# Substitutions in a nanobody directed at a YlbF family regulator

A tyrosine projects from a helix of the target, a YlbF family regulator, and the CDR1 and CDR3 loops of a 113-residue nanobody gather around it. All structures and binding changes described here are computational predictions, not observations.

Target sequence: MNVMELAAELGKMIKADPRIEELNRARAAYEADKELQAAVNEYNAQSEALNQEYRKDTPDQEFLKLIEERIHALYKQISMNVNMVALNAAQDAVNSFMNEVNGEITYQITGERPCTHDCSTCSGCEH

Starting binder: EVQLVESGGGVVQPGGSLRLSCVASRIAFLFSWIAWYRQTPGNQRDWLATINPSGGTYYADSVKGRFTVSRDNAKNTVYLQMNSLRPEDTALYYCRDEILEYWGQGTLVTVSS

A model of the two together, with the target as the first chain:
Amino acid sequence: MNVMELAAELGKMIKADPRIEELNRARAAYEADKELQAAVNEYNAQSEALNQEYRKDTPDQEFLKLIEERIHALYKQISMNVNMVALNAAQDAVNSFMNEVNGEITYQITGERPCTHDCSTCSGCEH
Amino acid sequence: EVQLVESGGGVVQPGGSLRLSCVASRIAFLFSWIAWYRQTPGNQRDWLATINPSGGTYYADSVKGRFTVSRDNAKNTVYLQMNSLRPEDTALYYCRDEILEYWGQGTLVTVSS
């Protein structure tokens, strides 16, 4: 079995991993949640209104304050939504899994594991 | 729960440069407002810069022109590029989600000759 054949088998095993399946489910739930998508759509519209007002020669400070307050409320609403929470967790799990896979490959090539988020535990991180 | 982890701090000579990173997890990062603060012993944390989801940036007068905040949405990361560093920039640097009010643990920057 050559390197490319092994890479293909690895890809198939990754695709079958429960973490990948949960990510797919969470993305579908995110896209299907009409209340969440309405909040996301309004967030994007308010963000565009904010950007347009900032570009004016004399931006209206009261209008900016109102838009920013609405954006903050929408961010809190989006962040608390159960389907958003599940999607964030699923993305995190897949990222962690892929970091482990890549770390093992790097270890087999170099004998060193790459740094994690906690540099105090990595042999390759200097301070 | 939102987690923010800063890195990239270290010791640098006056006039030098450093780039700090803030990696976020468990976050709706595409909607986030992320800021940088710094703190010296016995003092309050001072706001330095904020980046909004669209890439709009805001700076404290004390760092405007020397510091640049940026984001990489694919990596859930916000950067602080610090140029023309001075001894008074010596501090513990934190990133924060400004709306959800979560703080990172901080990364130390020391500017000394």

Numbering runs sequentially along each chain and follows no antibody scheme. The tyrosine is target Tyr75, part of a largely helical site. Every substitution is made in the binder, and each variant is compared with the working design, the best one so far.

1. I99V shortens a CDR3 isoleucine that rests against target His72, Tyr75 and Lys76. Once this substitution is made, the binder is predicted to bind more tightly, and Val99 enters the working design. Valine keeps the same partners, while neighbouring binder Leu100 now reaches target Lys76. The smaller side chain may let the loop settle closer to the helix.

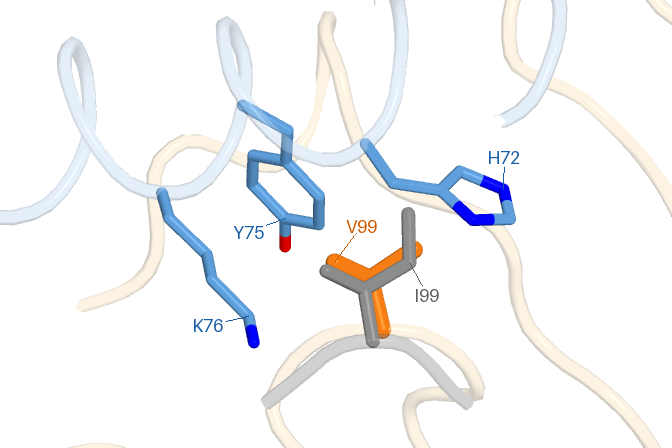
I99V beside target His72, Tyr75 and Lys76, with the old side chain in gray, the new one in orange and target residues in blue. The close-ups each come from a single predicted structure, whose polar contacts are dashed; the text follows the consensus of the predictions, so the two can differ.

2. F31W, P53F and L100Q alter all three CDRs. Binder Phe31 sits among target Val40, Tyr43, Tyr75 and Ile78, Pro53 meets target Tyr43, and Leu100 lies along target Tyr75, Lys76 and Ser79. The binder bearing these substitutions is expected to engage the target far less tightly than the working design does, and they are dropped. No reliable pose emerges. Added aromatic bulk and the loss of a hydrophobic leucine are both possible causes.

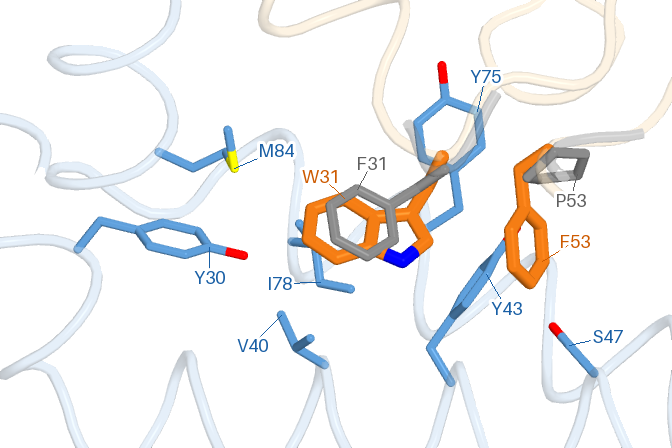
F31W and P53F laid onto the earlier design's pose, with target residues including Val40, Tyr43, Tyr75 and Ile78.

3. Y58R replaces a CDR2 tyrosine that leans on target Tyr54. Predicted binding moves upward, and Arg58 is kept. The arginine forms a hydrogen bond with Tyr54 and a salt bridge with target Glu68. Its long, positively charged side chain probably helps by pairing with the acid while staying in touch with the old partner.

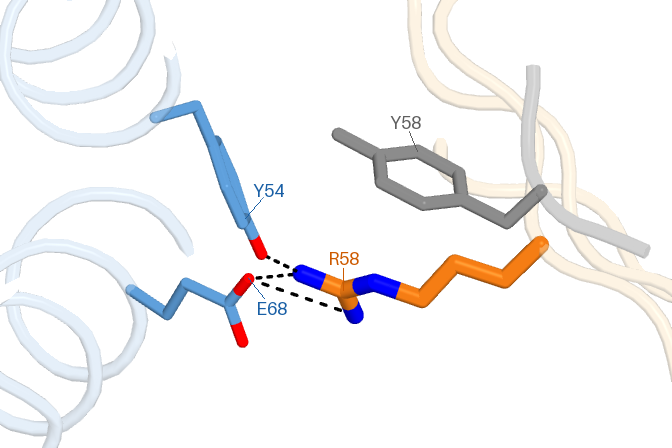
Y58R with target Tyr54 and Glu68.

4. I27T, A28P and P53I come together. Binder Ile27 only grazes target Tyr75 and Asn88, Ala28 rests on target Met84, and Pro53 on target Tyr43. With these in place, the binder is predicted to underperform the working design by a wide margin, and none is retained. The complex cannot be modelled with confidence. Proline at 28 could distort the CDR1 backbone, but its effect is not separable from the others.

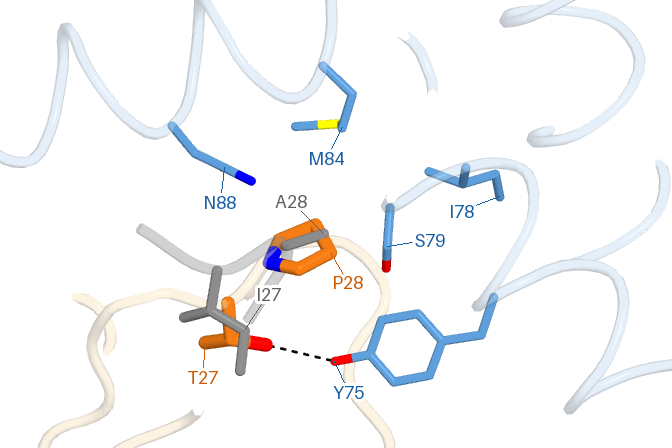
A28P and I27T near target Tyr75, Met84 and Asn88.

5. S32Y puts a large ring in place of a CDR1 serine that lies against target Tyr75. In predicted binding, this makes the binder far inferior to the working design, so serine stays. The variant has no well-defined pose, and a likely explanation is that the space beside Tyr75 cannot hold another tyrosine.

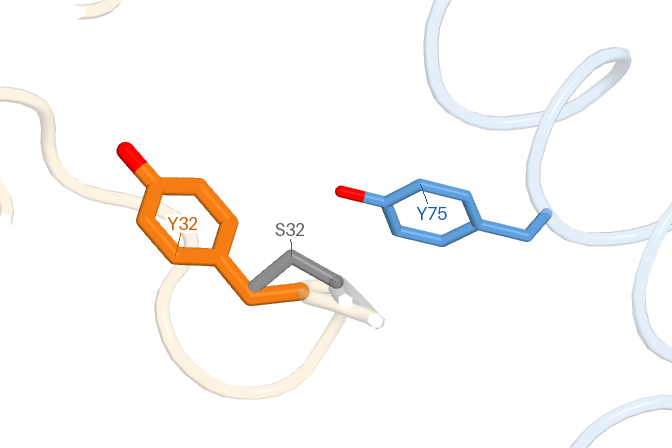
S32Y with target Tyr75.

6. S54A removes a hydroxyl from a CDR2 residue that just brushes target Asn51. Once alanine is introduced, the binder is predicted to bind about as before, and the working design is unchanged. The contact remains marginal, which suggests that the hydroxyl contributes little.

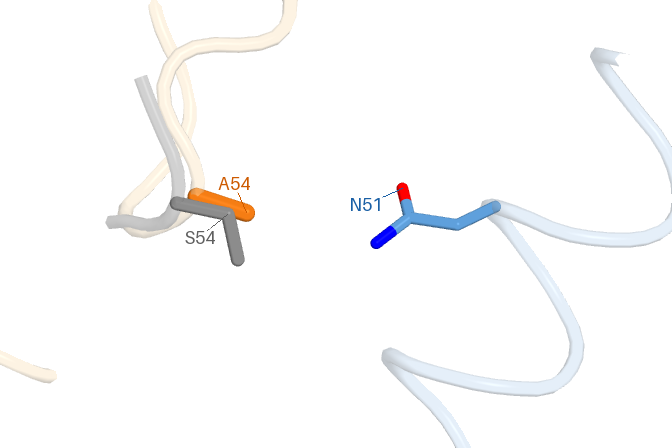
S54A with target Asn51.

7. R26K, F31Y and D97P are combined. Binder Arg26 forms a salt bridge with target Asp92, Phe31 occupies its hydrophobic pocket, and Asp97 in CDR3 hydrogen-bonds to target Tyr75. The binder bearing them is computed to engage the target much less tightly than the working design does, and is set aside. No dependable pose is found. Proline cannot make the aspartate's side-chain hydrogen bond, though any of the substitutions may contribute.

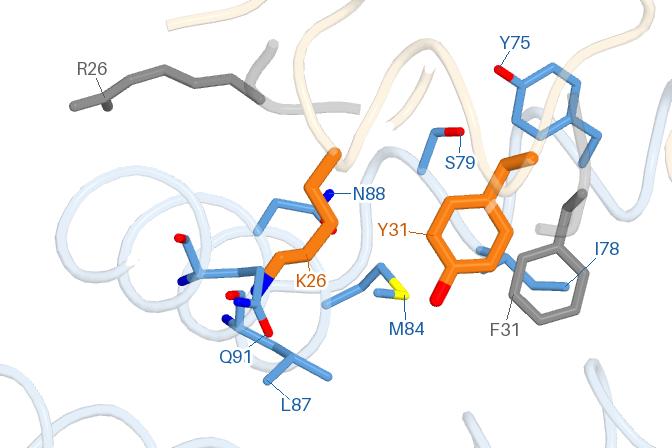
F31Y and R26K laid onto the earlier design's pose, with target residues including Tyr75, Ile78, Met84 and Asn88.

8. L30Q, S32A and G56R span CDR1 and CDR2. Binder Leu30 and Gly56 have no steady partner on the target, while Ser32 touches target Tyr75. The direction of predicted binding is upward, and all three join the working design. Gln30 skims target Tyr30, Ala32 stays against Tyr75, and Arg56 lies on target Tyr54, although binder Pro53 loses target Tyr43. The new Tyr54 contact and a less polar residue beside Tyr75 could each help, but neither is tested alone.

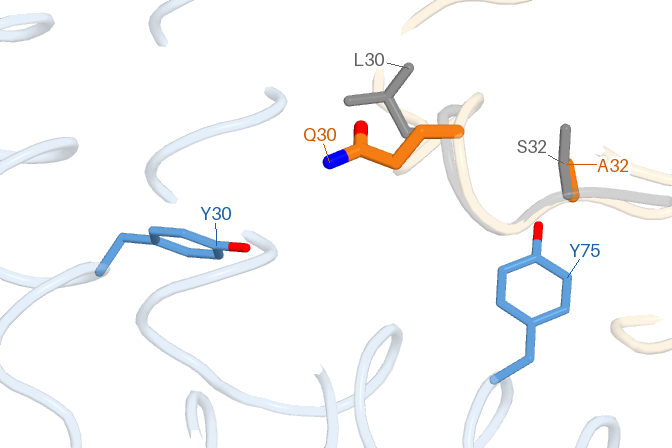
S32A and L30Q with target Tyr30 and Tyr75.

9. R26H replaces the CDR1 arginine paired with target Asp92. With histidine in place, the binder roughly matches the working design in the prediction, and Arg26 remains. His26 hydrogen-bonds to Asp92, partly through backbone, and touches target Ala89. These contacts appear to compensate for the missing salt bridge.

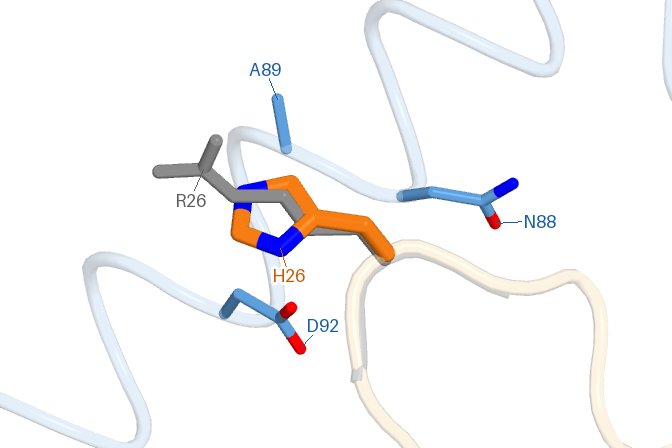
R26H with target Asn88, Ala89 and Asp92.

10. V99T introduces a hydroxyl where valine meets target His72, Tyr75 and Lys76. In modelled binding, the variant is about on par with the working design, which keeps valine. Threonine holds the same contacts and adds a hydrogen bond to His72. The two residues are similar in shape, and the new bond may only repay the cost of taking the hydroxyl out of water.

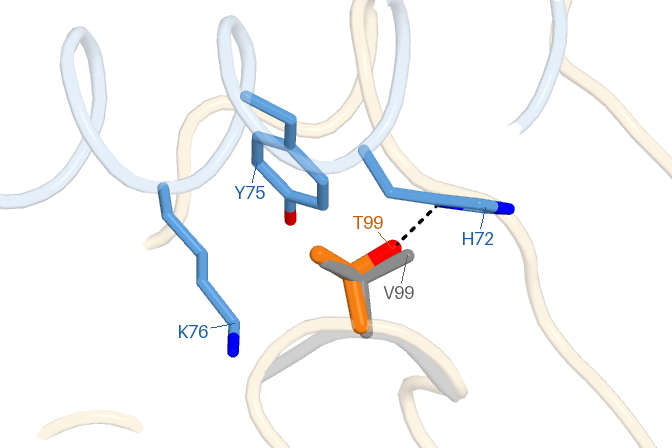
V99T with target His72, Tyr75 and Lys76.

11. F31R exchanges the ring lodged among target Val40, Tyr43, Tyr75 and Ile78 for a charged chain. Once it is made, the binder is expected to bind far more loosely, and phenylalanine is retained. Arg31 keeps the backbone hydrogen bond that Phe31 makes to Tyr43 but loses Ile78. Binder Ala28 also leaves target Met84, and binder Trp33 loses a hydrogen bond it makes to Tyr43 in the working design. A charge in this hydrophobic pocket seems to unsettle the surrounding loop.

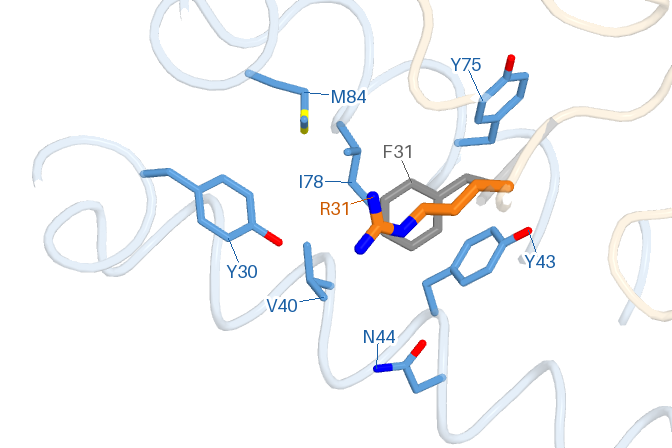
F31R among target residues including Val40, Tyr43, Tyr75, Ile78 and Met84.

12. D97N turns the aspartate that touches and hydrogen-bonds to target Tyr75 into an amide. The binder bearing it is predicted to engage the target far less tightly than the working design does, so Asp97 stays. Asparagine keeps a hydrogen bond but no longer nestles against the tyrosine. A charged carboxylate may be the better acceptor, although the modest change in contacts does not fully explain so large a loss.

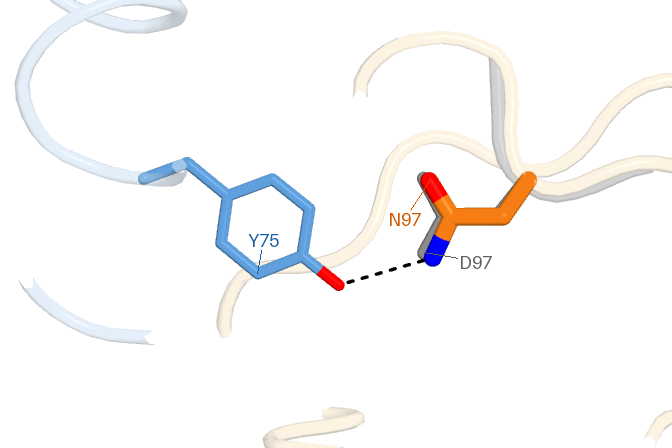
D97N with target Tyr75.

13. I27H changes a CDR1 residue in glancing contact with target Tyr75 and Asn88. Computed binding moves downward, and the substitution is discarded. His27 gains a hydrogen bond to Tyr75, so the contacts do not account for the decline. An added hydrogen bond need not be a net gain.

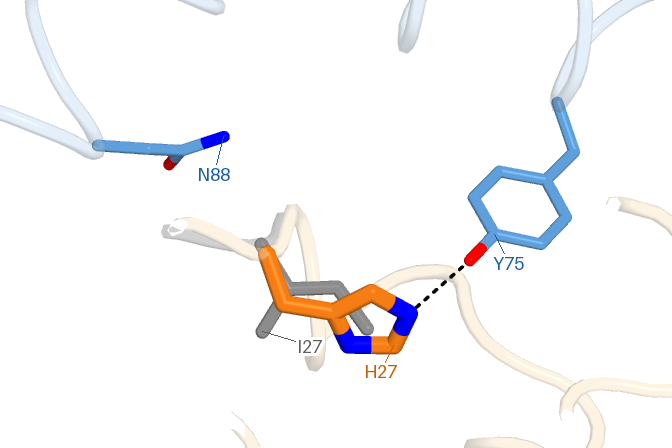
I27H with target Tyr75 and Asn88.

14. L100Y enlarges the CDR3 leucine that spans target Tyr75, Lys76 and Ser79. With tyrosine in place, the binder is predicted to fall far short of the working design, and leucine is kept. Tyr100 holds only Ser79, and the hydrogen bond from binder Trp33 to target Tyr43 disappears. The rigid ring probably fits the helix poorly and shifts the binder.

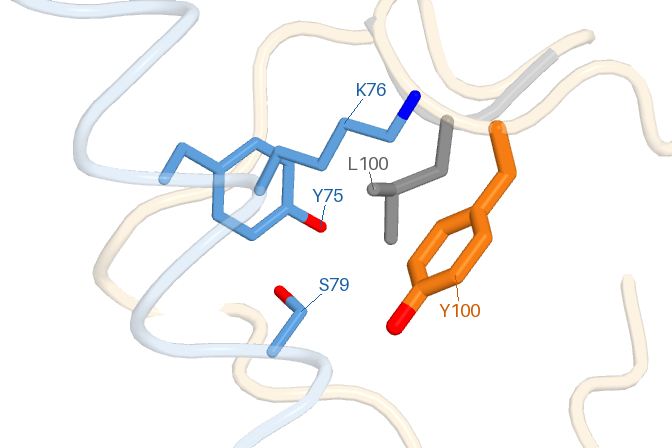
L100Y with target Tyr75, Lys76 and Ser79.

15. R56I replaces the CDR2 arginine lying on target Tyr54. In terms of predicted binding, the variant is about level with the working design, and Arg56 remains. Isoleucine touches both Tyr54 and target Asn51, while binder Arg26 picks up target Ala89. A positive charge therefore seems unnecessary at 56.

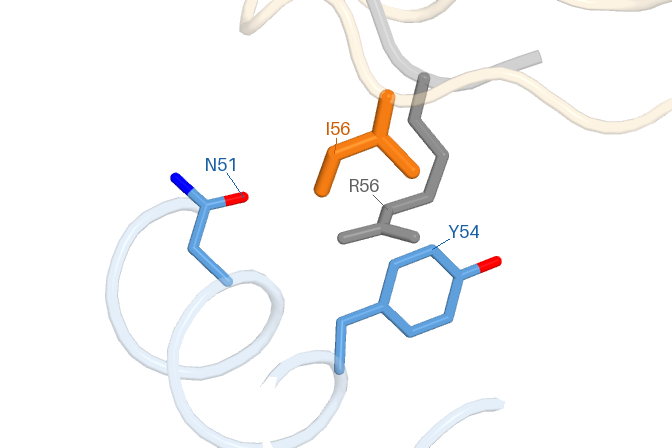
R56I with target Asn51 and Tyr54.

16. F31Y, now alone, adds a hydroxyl to the ring between target Val40, Tyr43, Tyr75 and Ile78. Once it is added, the binder is predicted to bind more loosely, and Phe31 stays. Tyrosine preserves the pocket contacts and the backbone hydrogen bond, but binder Trp33 loses its bond to Tyr43. Accommodating the hydroxyl may disturb the local geometry.

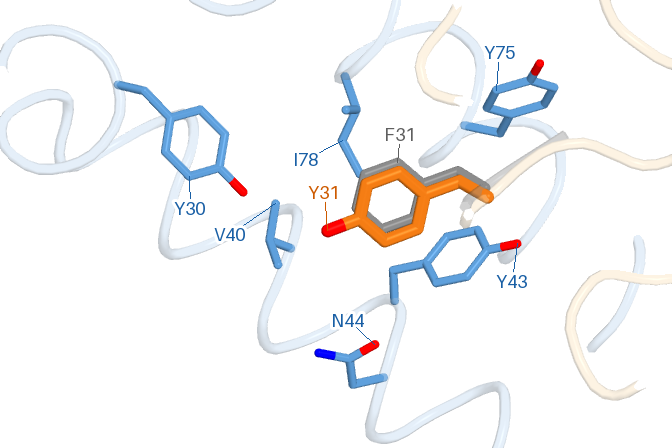
F31Y among target residues including Val40, Tyr43, Tyr75 and Ile78.

17. A28G, F31M and L100F change the alanine on target Met84, the phenylalanine in the pocket and the leucine along target Tyr75, Lys76 and Ser79. The binder bearing them is expected to hold the target far less tightly than the working design does, and none carries forward. Its placement on the target is uncertain. The new residues are all nonpolar, which suggests that shape matters as well as hydrophobicity.

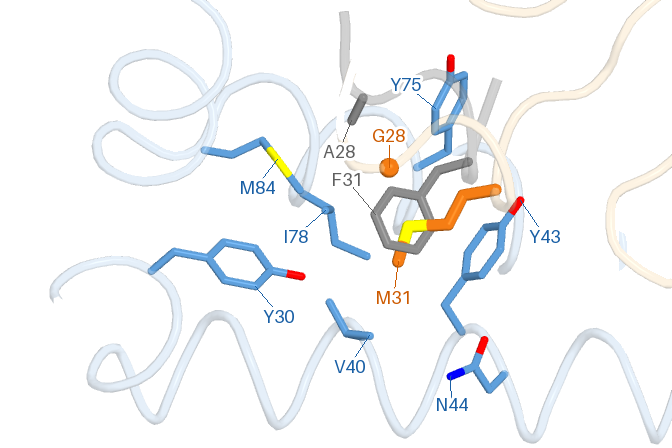
F31M and A28G near target Val40, Tyr43, Tyr75, Ile78 and Met84.

18. A32I, N52I and R56I each introduce isoleucine. Binder Ala32 touches target Tyr75, Asn52 scarcely reaches target Leu50, and Arg56 rests on target Tyr54. Predicted binding goes down, and the working design stands. Ile32 keeps Tyr75, Ile52 brushes Leu50 and target Asn51, Ile56 meets Asn51 and Tyr54, and binder Ile27 closes onto Tyr75. These contacts show no obvious defect. Since R56I alone is about neutral, the cost probably involves position 32 or 52.

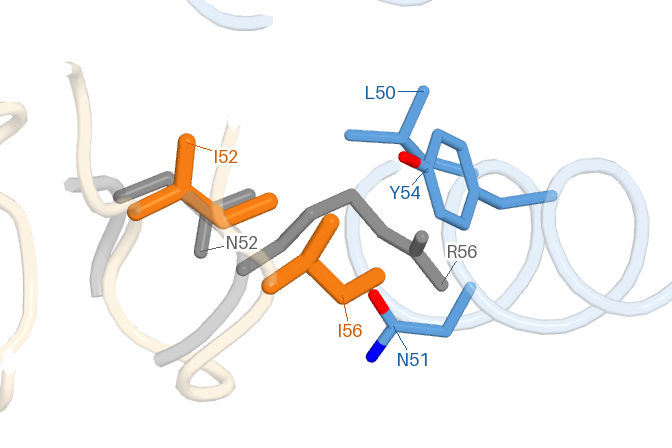
R56I and N52I with target Leu50, Asn51 and Tyr54.

19. D97M puts a nonpolar chain in place of the aspartate hydrogen-bonded to target Tyr75. With methionine there, the binder is predicted to underperform the working design greatly, and aspartate is retained. No trustworthy pose results. Together with D97N, this suggests that the position needs the carboxylate itself.

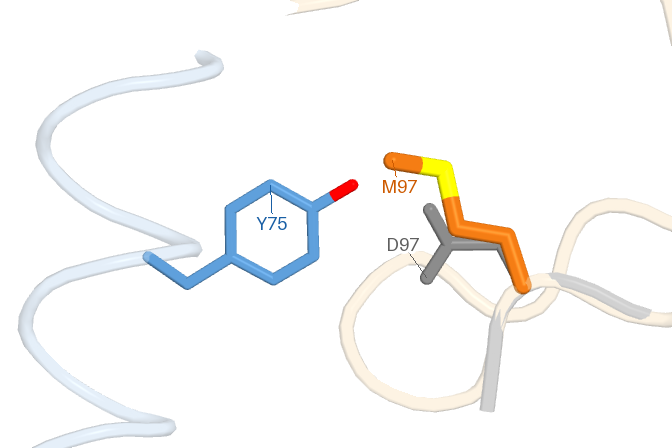
D97M laid onto the earlier design's pose, with target Tyr75.

The best design carries L30Q, S32A, G56R, Y58R and I99V. It is predicted to bind far better than the starting binder, and its interface is modelled with confidence.

Final binder: EVQLVESGGGVVQPGGSLRLSCVASRIAFQFAWIAWYRQTPGNQRDWLATINPSGRTRYADSVKGRFTVSRDNAKNTVYLQMNSLRPEDTALYYCRDEVLEYWGQGTLVTVSS

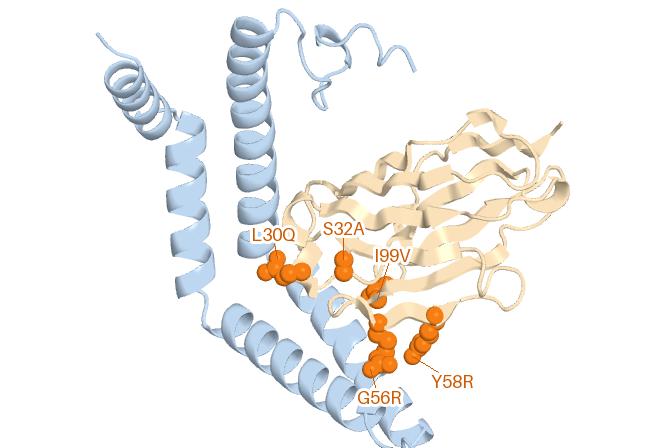
The whole final complex, with the target in pale blue, the binder in pale orange and the side chains that differ from the start as orange spheres.

The predictions favor a binder that fits closely around target Tyr75. Binder position 31 does best with phenylalanine in the pocket that Tyr75 forms with target Val40, Tyr43 and Ile78. In CDR3, they favor aspartate at 97 for its hydrogen bond to Tyr75, a compact branched valine or threonine at 99, and leucine at 100. Position 32 suits a small residue such as alanine or serine.

Farther out, they favor arginine at 58 to engage target Tyr54 and Glu68. Position 56 accepts arginine or isoleucine against Tyr54, and position 26 accepts arginine or histidine opposite target Asp92. Binder Trp33, never substituted, hydrogen-bonds to target Tyr43 and covers target Leu50, Glu68, Ile71 and His72.

The changes to avoid, on these predictions, are a charge or hydroxyl at 31, tyrosine at 32 or 100, histidine at 27, and loss of the carboxylate at 97.